Designing a minibinder for a MarR family regulator

The target is a DNA-binding MarR family transcriptional regulator from Microbacterium sp. AK009. Its site is mostly helical, mixing nonpolar patches with charged side chains.

Target sequence: MTADSVSRAHTAGAVSGASQAQVEEALLNATPQAMTGALALVGIGTLVRKLLDERLGESGMSVRHLSVLGHVRGRPGMSMAELAQRIGITNQSMHTTVHQLLERGLIEPAGPLSRGRSSALRITPDGTHQLMQALNVVAEVDQIVNLDKHTTSAILDAAVRIAKR

The starting binder has 71 residues in two helices: SDDEKRAALEALIEKMKKKLVDDHEEIMKRWNKVKANPGAEGAKEELEKVLEDMIDNLILFFDYLDAAKML

The two are predicted to dock like this:
């Protein structure tokens, strides 16, 4: 191994001041040479989520906030436990996120409760405004990711195949 | 029967998949329109309507996938 070969490999892996840990993460998550289709999807999903969280973070939002807020809007009156199940997050994570959204006035308890301490939730006008702002960020990121119709359809086909297994 | 329910649900999933692909294209087109002229009359409202439709359709798509998994 020549010094030039080592230097080039190190430089390629350490783009823009990336640490050794960041280089290792990139090699484990993203390189097409080291990956099957499943690993590629995990790696790209991680990159897109990080970009979304970065852009949403400018307004104090995250992908988690967006997901919860969107589901509360789409399913008014649904309990926190049921929302957590549909979103695919833990009850603890849901309670944390709901508390943050309540504190910010983006959601509120919906009318009389049907049972127990699991309160139904609804989106507020401020929450609807914030959701639309977050969805505009998603559209901006879509321009960056720039998937064509064929690729988008193929990704959705994979989701269907996974669900049918 | 469960077979009939599964067949109907699969048809709905396929239609919703196609709708989501169309939503994606429409969002990209309308986002570019708003970016090119942010003050255009009605352009922002049109984008927001498609974004609302998209999130509703996305939630339904995954609900249908979950339902199909159970049957």
């Amino acid at each position: 191994m020549t010094a030039d070969s080592v230097s080039r490999a190190h430089t390629a892996g350490a783009v823009s001041g990336a640490s050794q840990a960041q280089v290792e993460e990139a090699l484990l998550n993203a390189t097409p040479q080291a990956m099957t289709g499943a690993l590629a999807l995990v790696g790209i999903g991680t990159l897109v989520r990080k970009l979304l969280d970065e852009r949403l973070g400018e307004s104090g939002m995250s992908v988690r906030h967006l997901s919860v807020l969107g589901h509360v809007r789409g399913r008014p009156g649904m309990s926190m436990a049921e929302l957590a199940q549909r979103i695919g997050i833990t009850n603890q994570s849901m309670h944390t996120t709901v508390h943050q959204l309540l504190e910010r006035g983006l959601i509120e308890p919906a009318g009389p409760l049907s049972r127990g301490r699991s309160s139904a939730l609804r989106i507020t006008p401020d929450g609807t405004h914030q959701l639309m702002q977050a969805l505009n960020v998603v559209a901006e990121v879509d321009q960056i990711v720039n998937l064509d119709k064929h690729t988008t359809s193929a990704i959705l086909d994979a989701a269907v195949r996974i669900a049918k297994r | 029967s469960d077979d009939e329910k599964r067949a109907a649900l699969e048809a709905l999933i396929e239609k919703m998949k196609k709708k989501l692909v169309d939503d994606h294209e429409e969002i990209m087109k309308r986002w570019n329109k708003v970016k090119a002229n942010p003050g255009a009359e009605g352009a922002k409202e049109e984008l927001e309507k498609v974004l609302e439709d998209m999130i509703d359709n996305l939630i339904l798509f995954f609900d249908y996938l979950d339902a199909a998994k159970m049957l």

All structures and binding outcomes here are computed, not measured. Each candidate is compared with the parent sequence, the best design so far, which changes only where stated. Mutations are always in the binder.

1. Problem: Met70 makes no steady target contact. Does Met70→Ser favour or disfavour predicted binding? Solution: It does neither. Serine also stays clear of the target, which probably explains the tolerance.

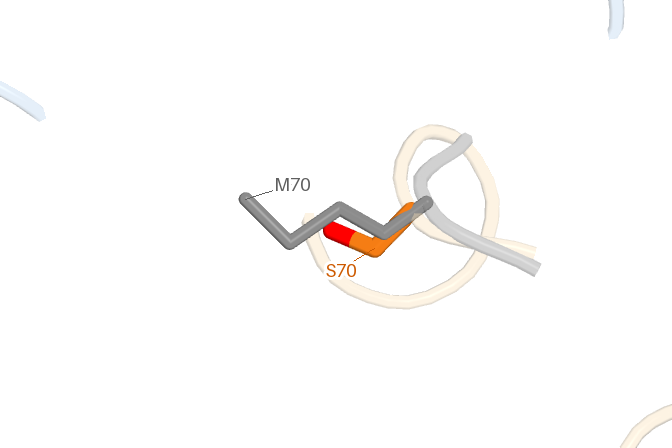
Met70→Ser, with no target residue near enough to draw; close-ups show old side chains gray, new ones orange and target residues blue. Only one of the repeated predictions is pictured each time, with dashes for its possible hydrogen bonds; the discussion ignores those that don't recur across predictions.

2. Problem: Val21 rests against target Lys149 and Ser153. Does Val21→Ser push modelled affinity up or down? Solution: Down. No reliable pose emerges, but the smaller, polar serine may give up useful packing.

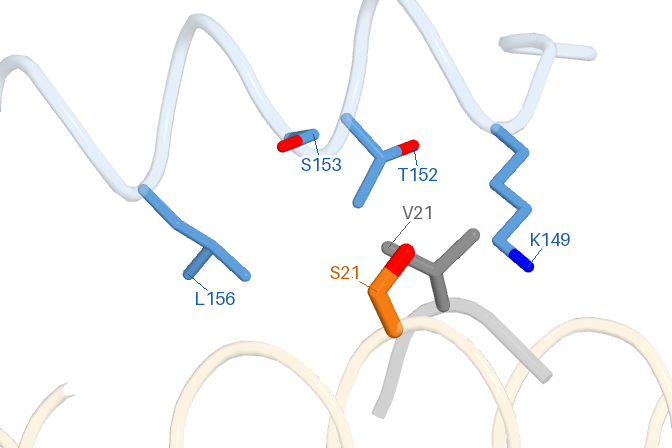
Val21→Ser with target Lys149, Thr152, Ser153 and Leu156.

3. Problem: Lys17 pairs with target Asp157 and, like Leu20, touches target Leu156; Leu51 meets target Leu135 and Asn136. Could Lys17→His, Leu20→Ile and Leu51→Phe boost predicted affinity? Solution: No, they likely reduce it. The binder's placement is uncertain, and the three effects cannot be separated.

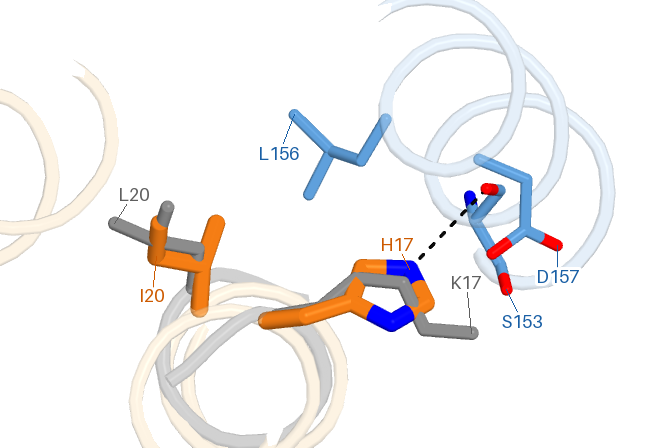
Lys17→His and Leu20→Ile with target Ser153, Leu156 and Asp157.

4. Problem: Met28 touches target Gln143, and Ile59 target His71. Do Met28→Ser and Ile59→Tyr damage the interface? Solution: No, predicted binding holds. Serine hydrogen-bonds to target Gln143 and tyrosine covers target His71 and Gly74, perhaps an even exchange.

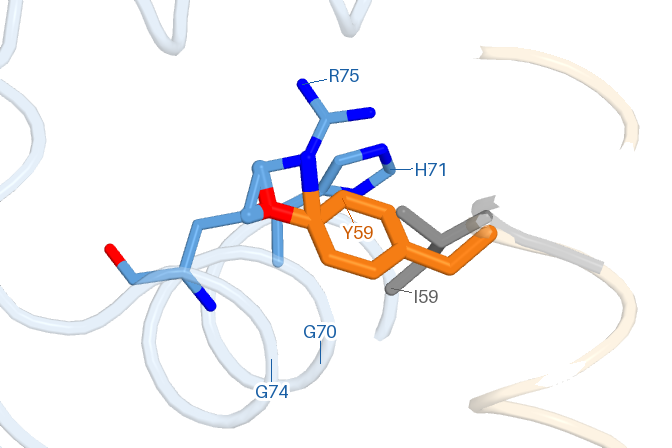
Ile59→Tyr with target Gly70, His71, Gly74 and Arg75.

5. Problem: Glu4 has no steady partner, while Asp63 forms salt bridges with target Arg75 and Arg86. Is computed binding lower or higher after Glu4→Asp and Asp63→Lys? Solution: Much lower, with no dependable pose. Repulsion between lysine and the arginines is plausible, though this pair does not isolate it.

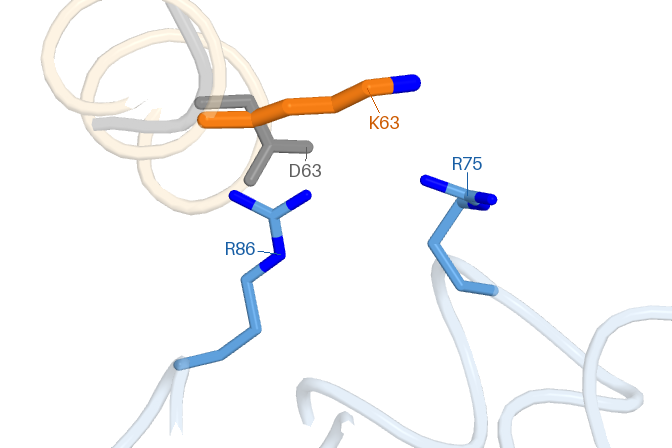
Asp63→Lys with target Arg75 and Arg86.

6. Problem: Glu25 lies against target Lys149. Is the Glu25→Gln candidate predicted to bind more poorly than the parent sequence? Solution: No, about equally. The similarly sized glutamine keeps that contact, suggesting the charge is dispensable in this pose.

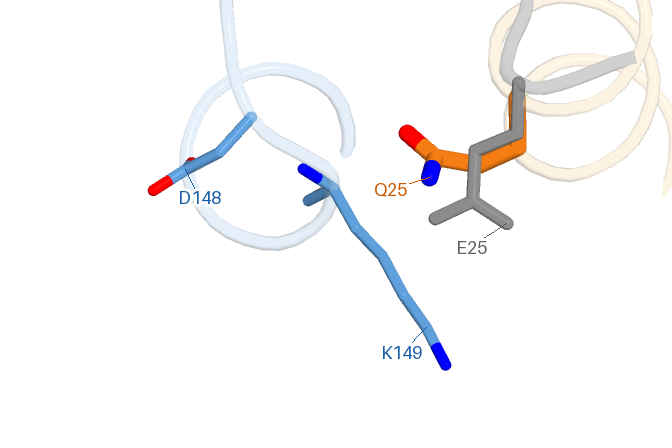
Glu25→Gln with target Asp148 and Lys149.

7. Problem: Met54 only grazes target Leu135. Does Met54→Val favour or disfavour modelled binding? Solution: It disfavours it, leaving the pose uncertain. So slight a contact explains little; the short, branched valine may support the binder's helices less well.

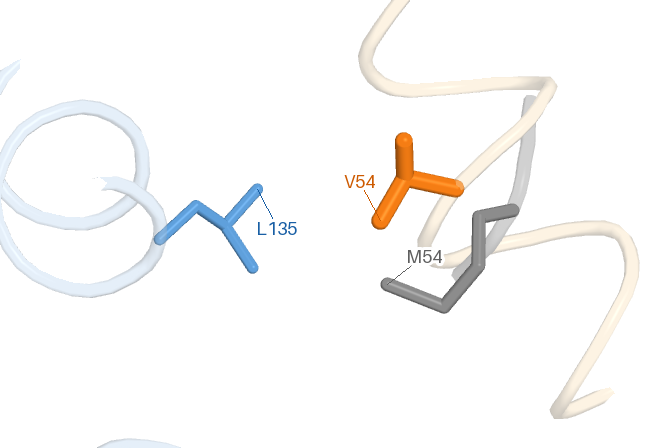
Met54→Val with target Leu135.

8. Problem: Lys17 contacts target Leu156 and Asp157, Val21 target Lys149 and Ser153, and Trp31 target Ala139, Glu140 and Gln143. Do Lys17→His, Val21→Ser and Trp31→Asn move predicted affinity up or down? Solution: Down. Histidine hydrogen-bonds to target Asp157 and the Ser153 backbone, serine touches target Lys149, and asparagine bonds to the target's Ala139 backbone. These bonds may not repay the lost salt bridge and nonpolar surface.

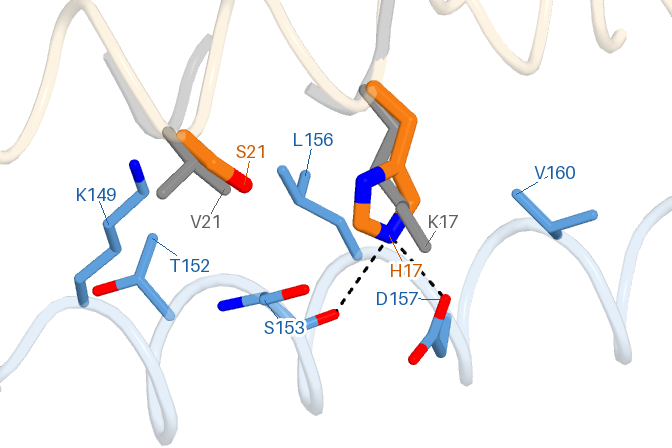
Lys17→His and Val21→Ser with target Lys149, Ser153, Leu156 and Asp157.

9. Problem: Asn32 hydrogen-bonds to target Gln143; Ala68 and Met70 lack steady contacts. Could Asn32→Arg, Ala68→Val and Met70→Ser boost computed affinity? Solution: Yes, they likely do, and all three enter the parent sequence. Arginine only brushes target Gln143 and serine stays free, while valine reaches target Ala163 and Lys164. The added packing may help, but valine is not tested alone.

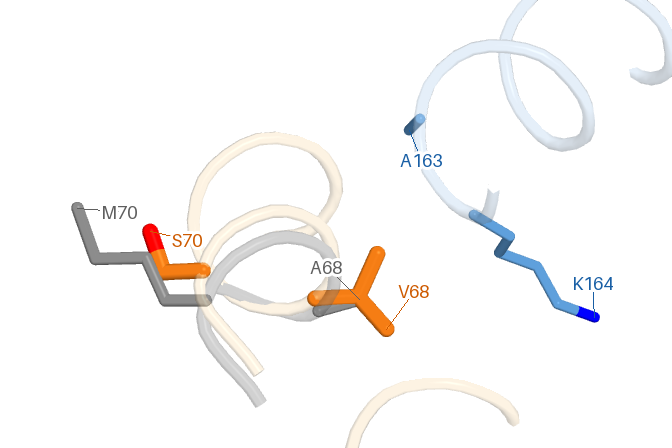
Ala68→Val and Met70→Ser with target Ala163 and Lys164.

10. Problem: Arg32 brushes target Gln143, Asp56 pairs with target Arg73, and Val68 meets target Ala163 and Lys164. Do Arg32→Tyr, Asp56→Lys and Val68→Gly damage the interface? Solution: Yes, predicted binding suffers greatly. Tyrosine hydrogen-bonds to target Gln143, but lysine and glycine make no steady contacts. The lost salt bridge and packing, and glycine's helix-loosening tendency, could all contribute.

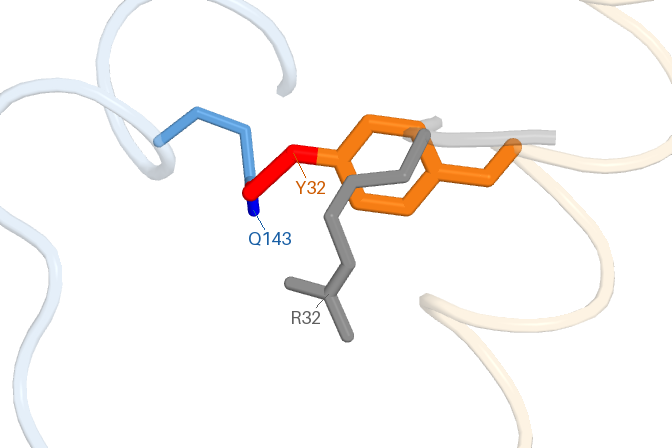
Arg32→Tyr with target Gln143.

11. Problem: Glu48 leans on target Met132. Is modelled binding lower or higher after Glu48→Lys? Solution: Much higher, and the parent sequence takes this mutation. Lysine hardly reaches target Met132, but the pose shifts: binder Lys17 gains a hydrogen bond to target Ser153, and binder Asp22 a salt bridge to target Lys149, while binder Ile13 and Leu20 lose contacts. The benefit therefore seems indirect.

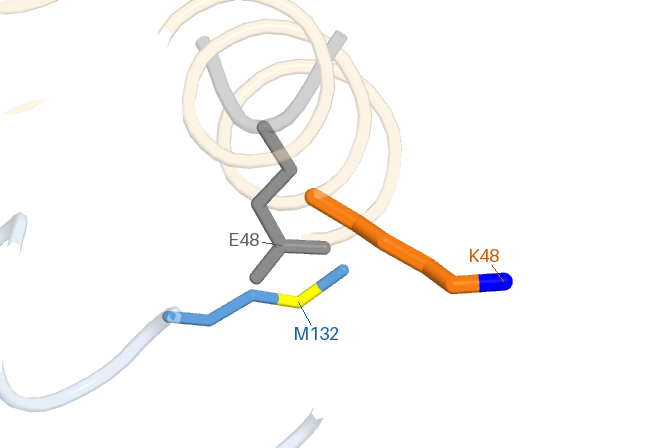
Glu48→Lys with target Met132, the earlier binder laid onto the candidate's pose.

12. Problem: Asp63 now pairs with target Arg75. Is the Asp63→Lys candidate a poorer predicted binder than the parent sequence? Solution: Yes, far poorer, and its pose is unresolved. The mutation acts alone here, supporting the inference that this arginine-rich patch repels positive charge.

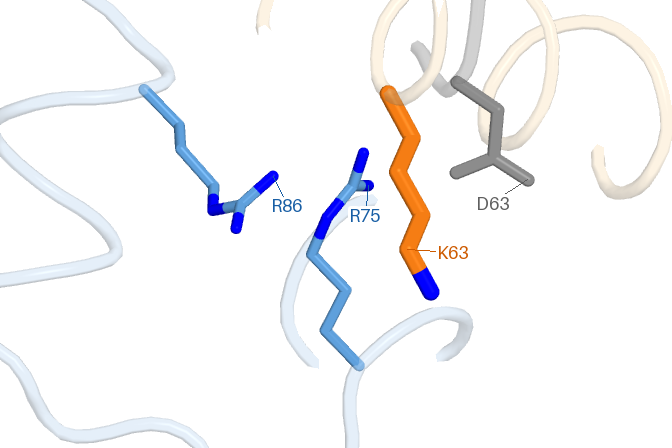
Asp63→Lys with target Arg75 and Arg86, the candidate laid onto the earlier pose.

13. Problem: Lys69 hydrogen-bonds to the backbone of target Arg86. Does Lys69→Asp favour or disfavour computed binding? Solution: It strongly disfavours it. Aspartate instead touches target Ala163 and forms a salt bridge with target Arg165, while binder Glu10 and Lys17 each lose a polar link. Unable to donate lysine's hydrogen bond, it may draw the binder into a poorer arrangement.

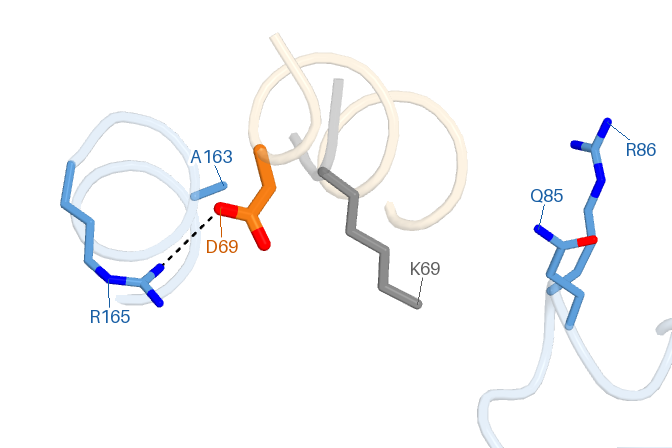
Lys69→Asp with target Gln85, Arg86, Ala163 and Arg165.

14. Problem: Neither Lys5 nor Lys44 steadily touches the target. Do Lys5→Glu and Lys44→Glu push predicted affinity up or down? Solution: Up, and both join the parent sequence. Neither glutamate finds a target partner, so contacts do not explain the gain.

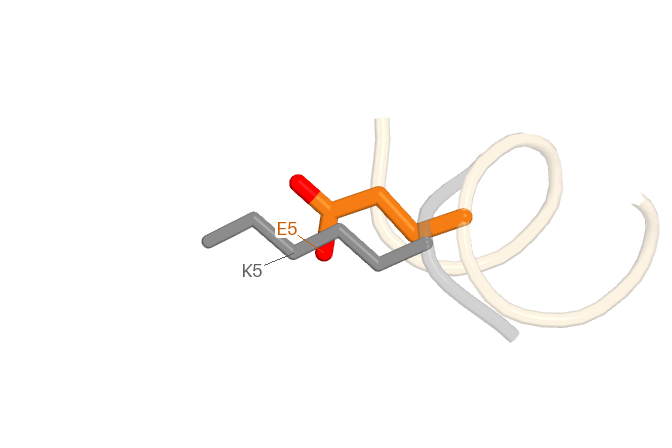
Lys5→Glu, with no target residue near enough to draw.

15. Problem: Leu47 skims target Asn136. Could Leu47→Ile boost modelled affinity? Solution: No, it likely stays level. Isoleucine makes no steady contact, and there is probably little to lose at this edge.

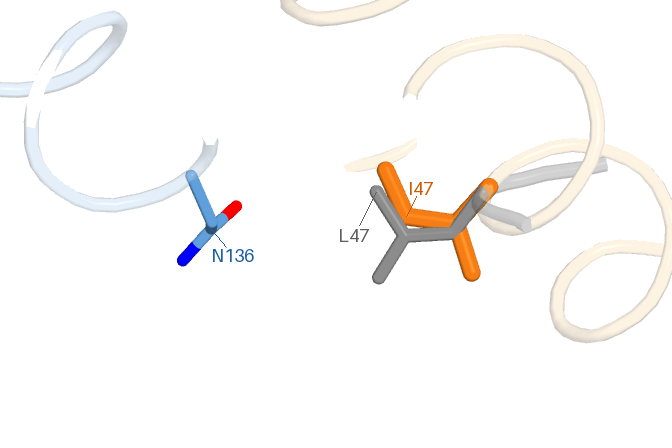
Leu47→Ile with target Asn136.

16. Problem: Glu10 pairs with target Lys164, Met54 now sits against target Leu135 and Ala139, and Phe62 covers target Gly70 and His71. Do Glu10→Gln, Met54→Trp and Phe62→Asn damage the interface? Solution: Yes, predicted binding suffers badly. Glutamine and asparagine keep only glancing contacts with target Lys164 and His71, and tryptophan has no steady one. Losing a salt bridge and nonpolar packing together probably accounts for this.

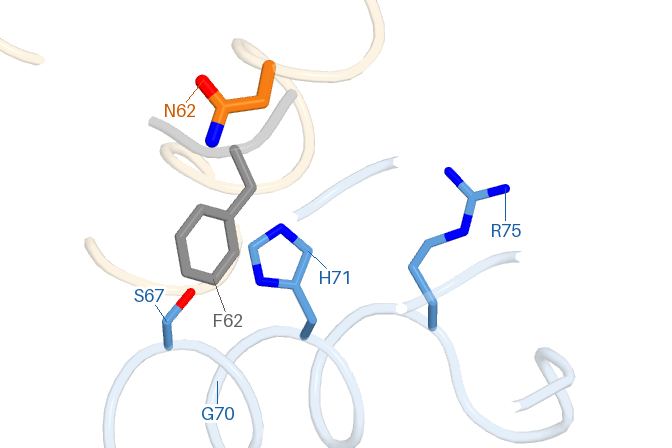
Phe62→Asn with target Ser67, Gly70, His71 and Arg75.

17. Problem: Leu51 contacts target Met132 and Asn136. Is computed binding lower or higher after Leu51→Glu? Solution: Essentially the same. Glutamate still touches target Met132 and hydrogen-bonds to target Asn136, while binder Lys35 loses its bond to that asparagine, so the changes may cancel.

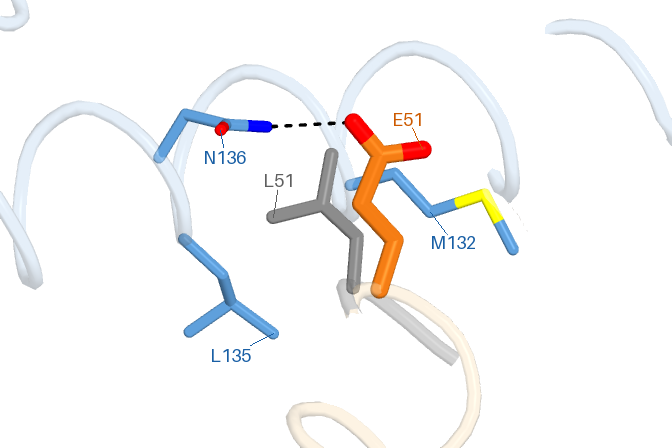
Leu51→Glu with target Met132, Leu135 and Asn136.

18. Problem: Phe62 covers target Gly70 and His71, Asp63 pairs with target Arg75, and Asp66 with target Arg75 and Arg86. Do Phe62→Leu, Asp63→Tyr and Asp66→Lys give a poorer predicted binder than the parent sequence? Solution: Yes, a poorer one. Leucine keeps the packing and tyrosine hydrogen-bonds to the target's Gly74 backbone, but lysine lies against the positive target Arg86. Lost salt bridges and added repulsion are the likely cost.

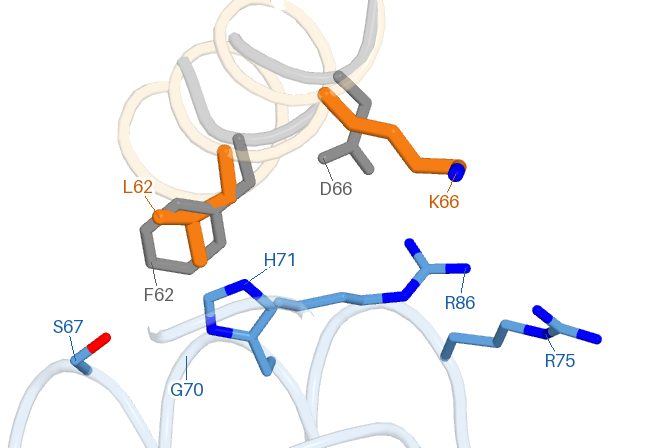
Phe62→Leu and Asp66→Lys with target Gly70, His71, Arg75 and Arg86.

The best design is candidate 14, predicted to bind far better than the start. It carries Lys5→Glu, Asn32→Arg, Lys44→Glu, Glu48→Lys, Ala68→Val and Met70→Ser.

Final sequence: SDDEERAALEALIEKMKKKLVDDHEEIMKRWRKVKANPGAEGAEEELKKVLEDMIDNLILFFDYLDAVKSL

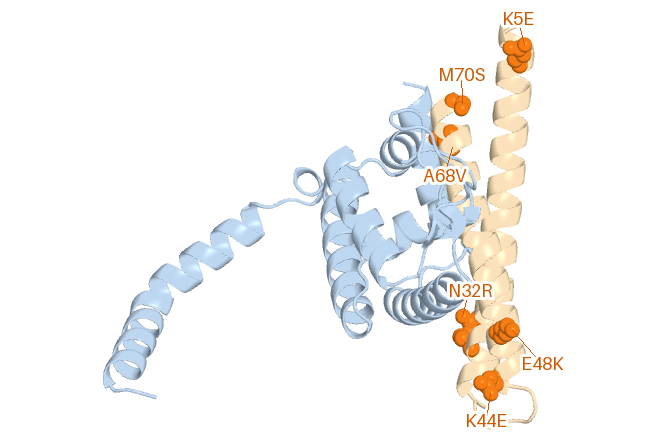
The final complex, target pale blue and binder pale orange, with side chains that differ from the start as orange spheres.

On the binder's second helix, the predictions favour acidic residues at 63 and 66 facing target Arg75 and Arg86, with the clearest evidence for Asp63. They also favour Lys69 reaching the target backbone, and lysine over glutamate at 48. Binder Met54, Ile55 and Leu58 supply nonpolar packing around target Leu135, while binder Phe62 and Val68 cover patches further along. Of these five, only Met54 is tested alone.

On the first helix, the predictions favour valine over serine at 21. Combined mutations also suggest keeping binder Glu10 against target Lys164, binder Lys17 against target Asp157, and the broad ring of binder Trp31 over target Ala139. Binder positions 25, 47, 51 and 70 tolerate the substitutions tried. The predictions argue against lysine at 63 and probably 66, aspartate at 69, valine at 54, and trading nonpolar bulk for smaller polar groups at 21 and perhaps 31 and 62.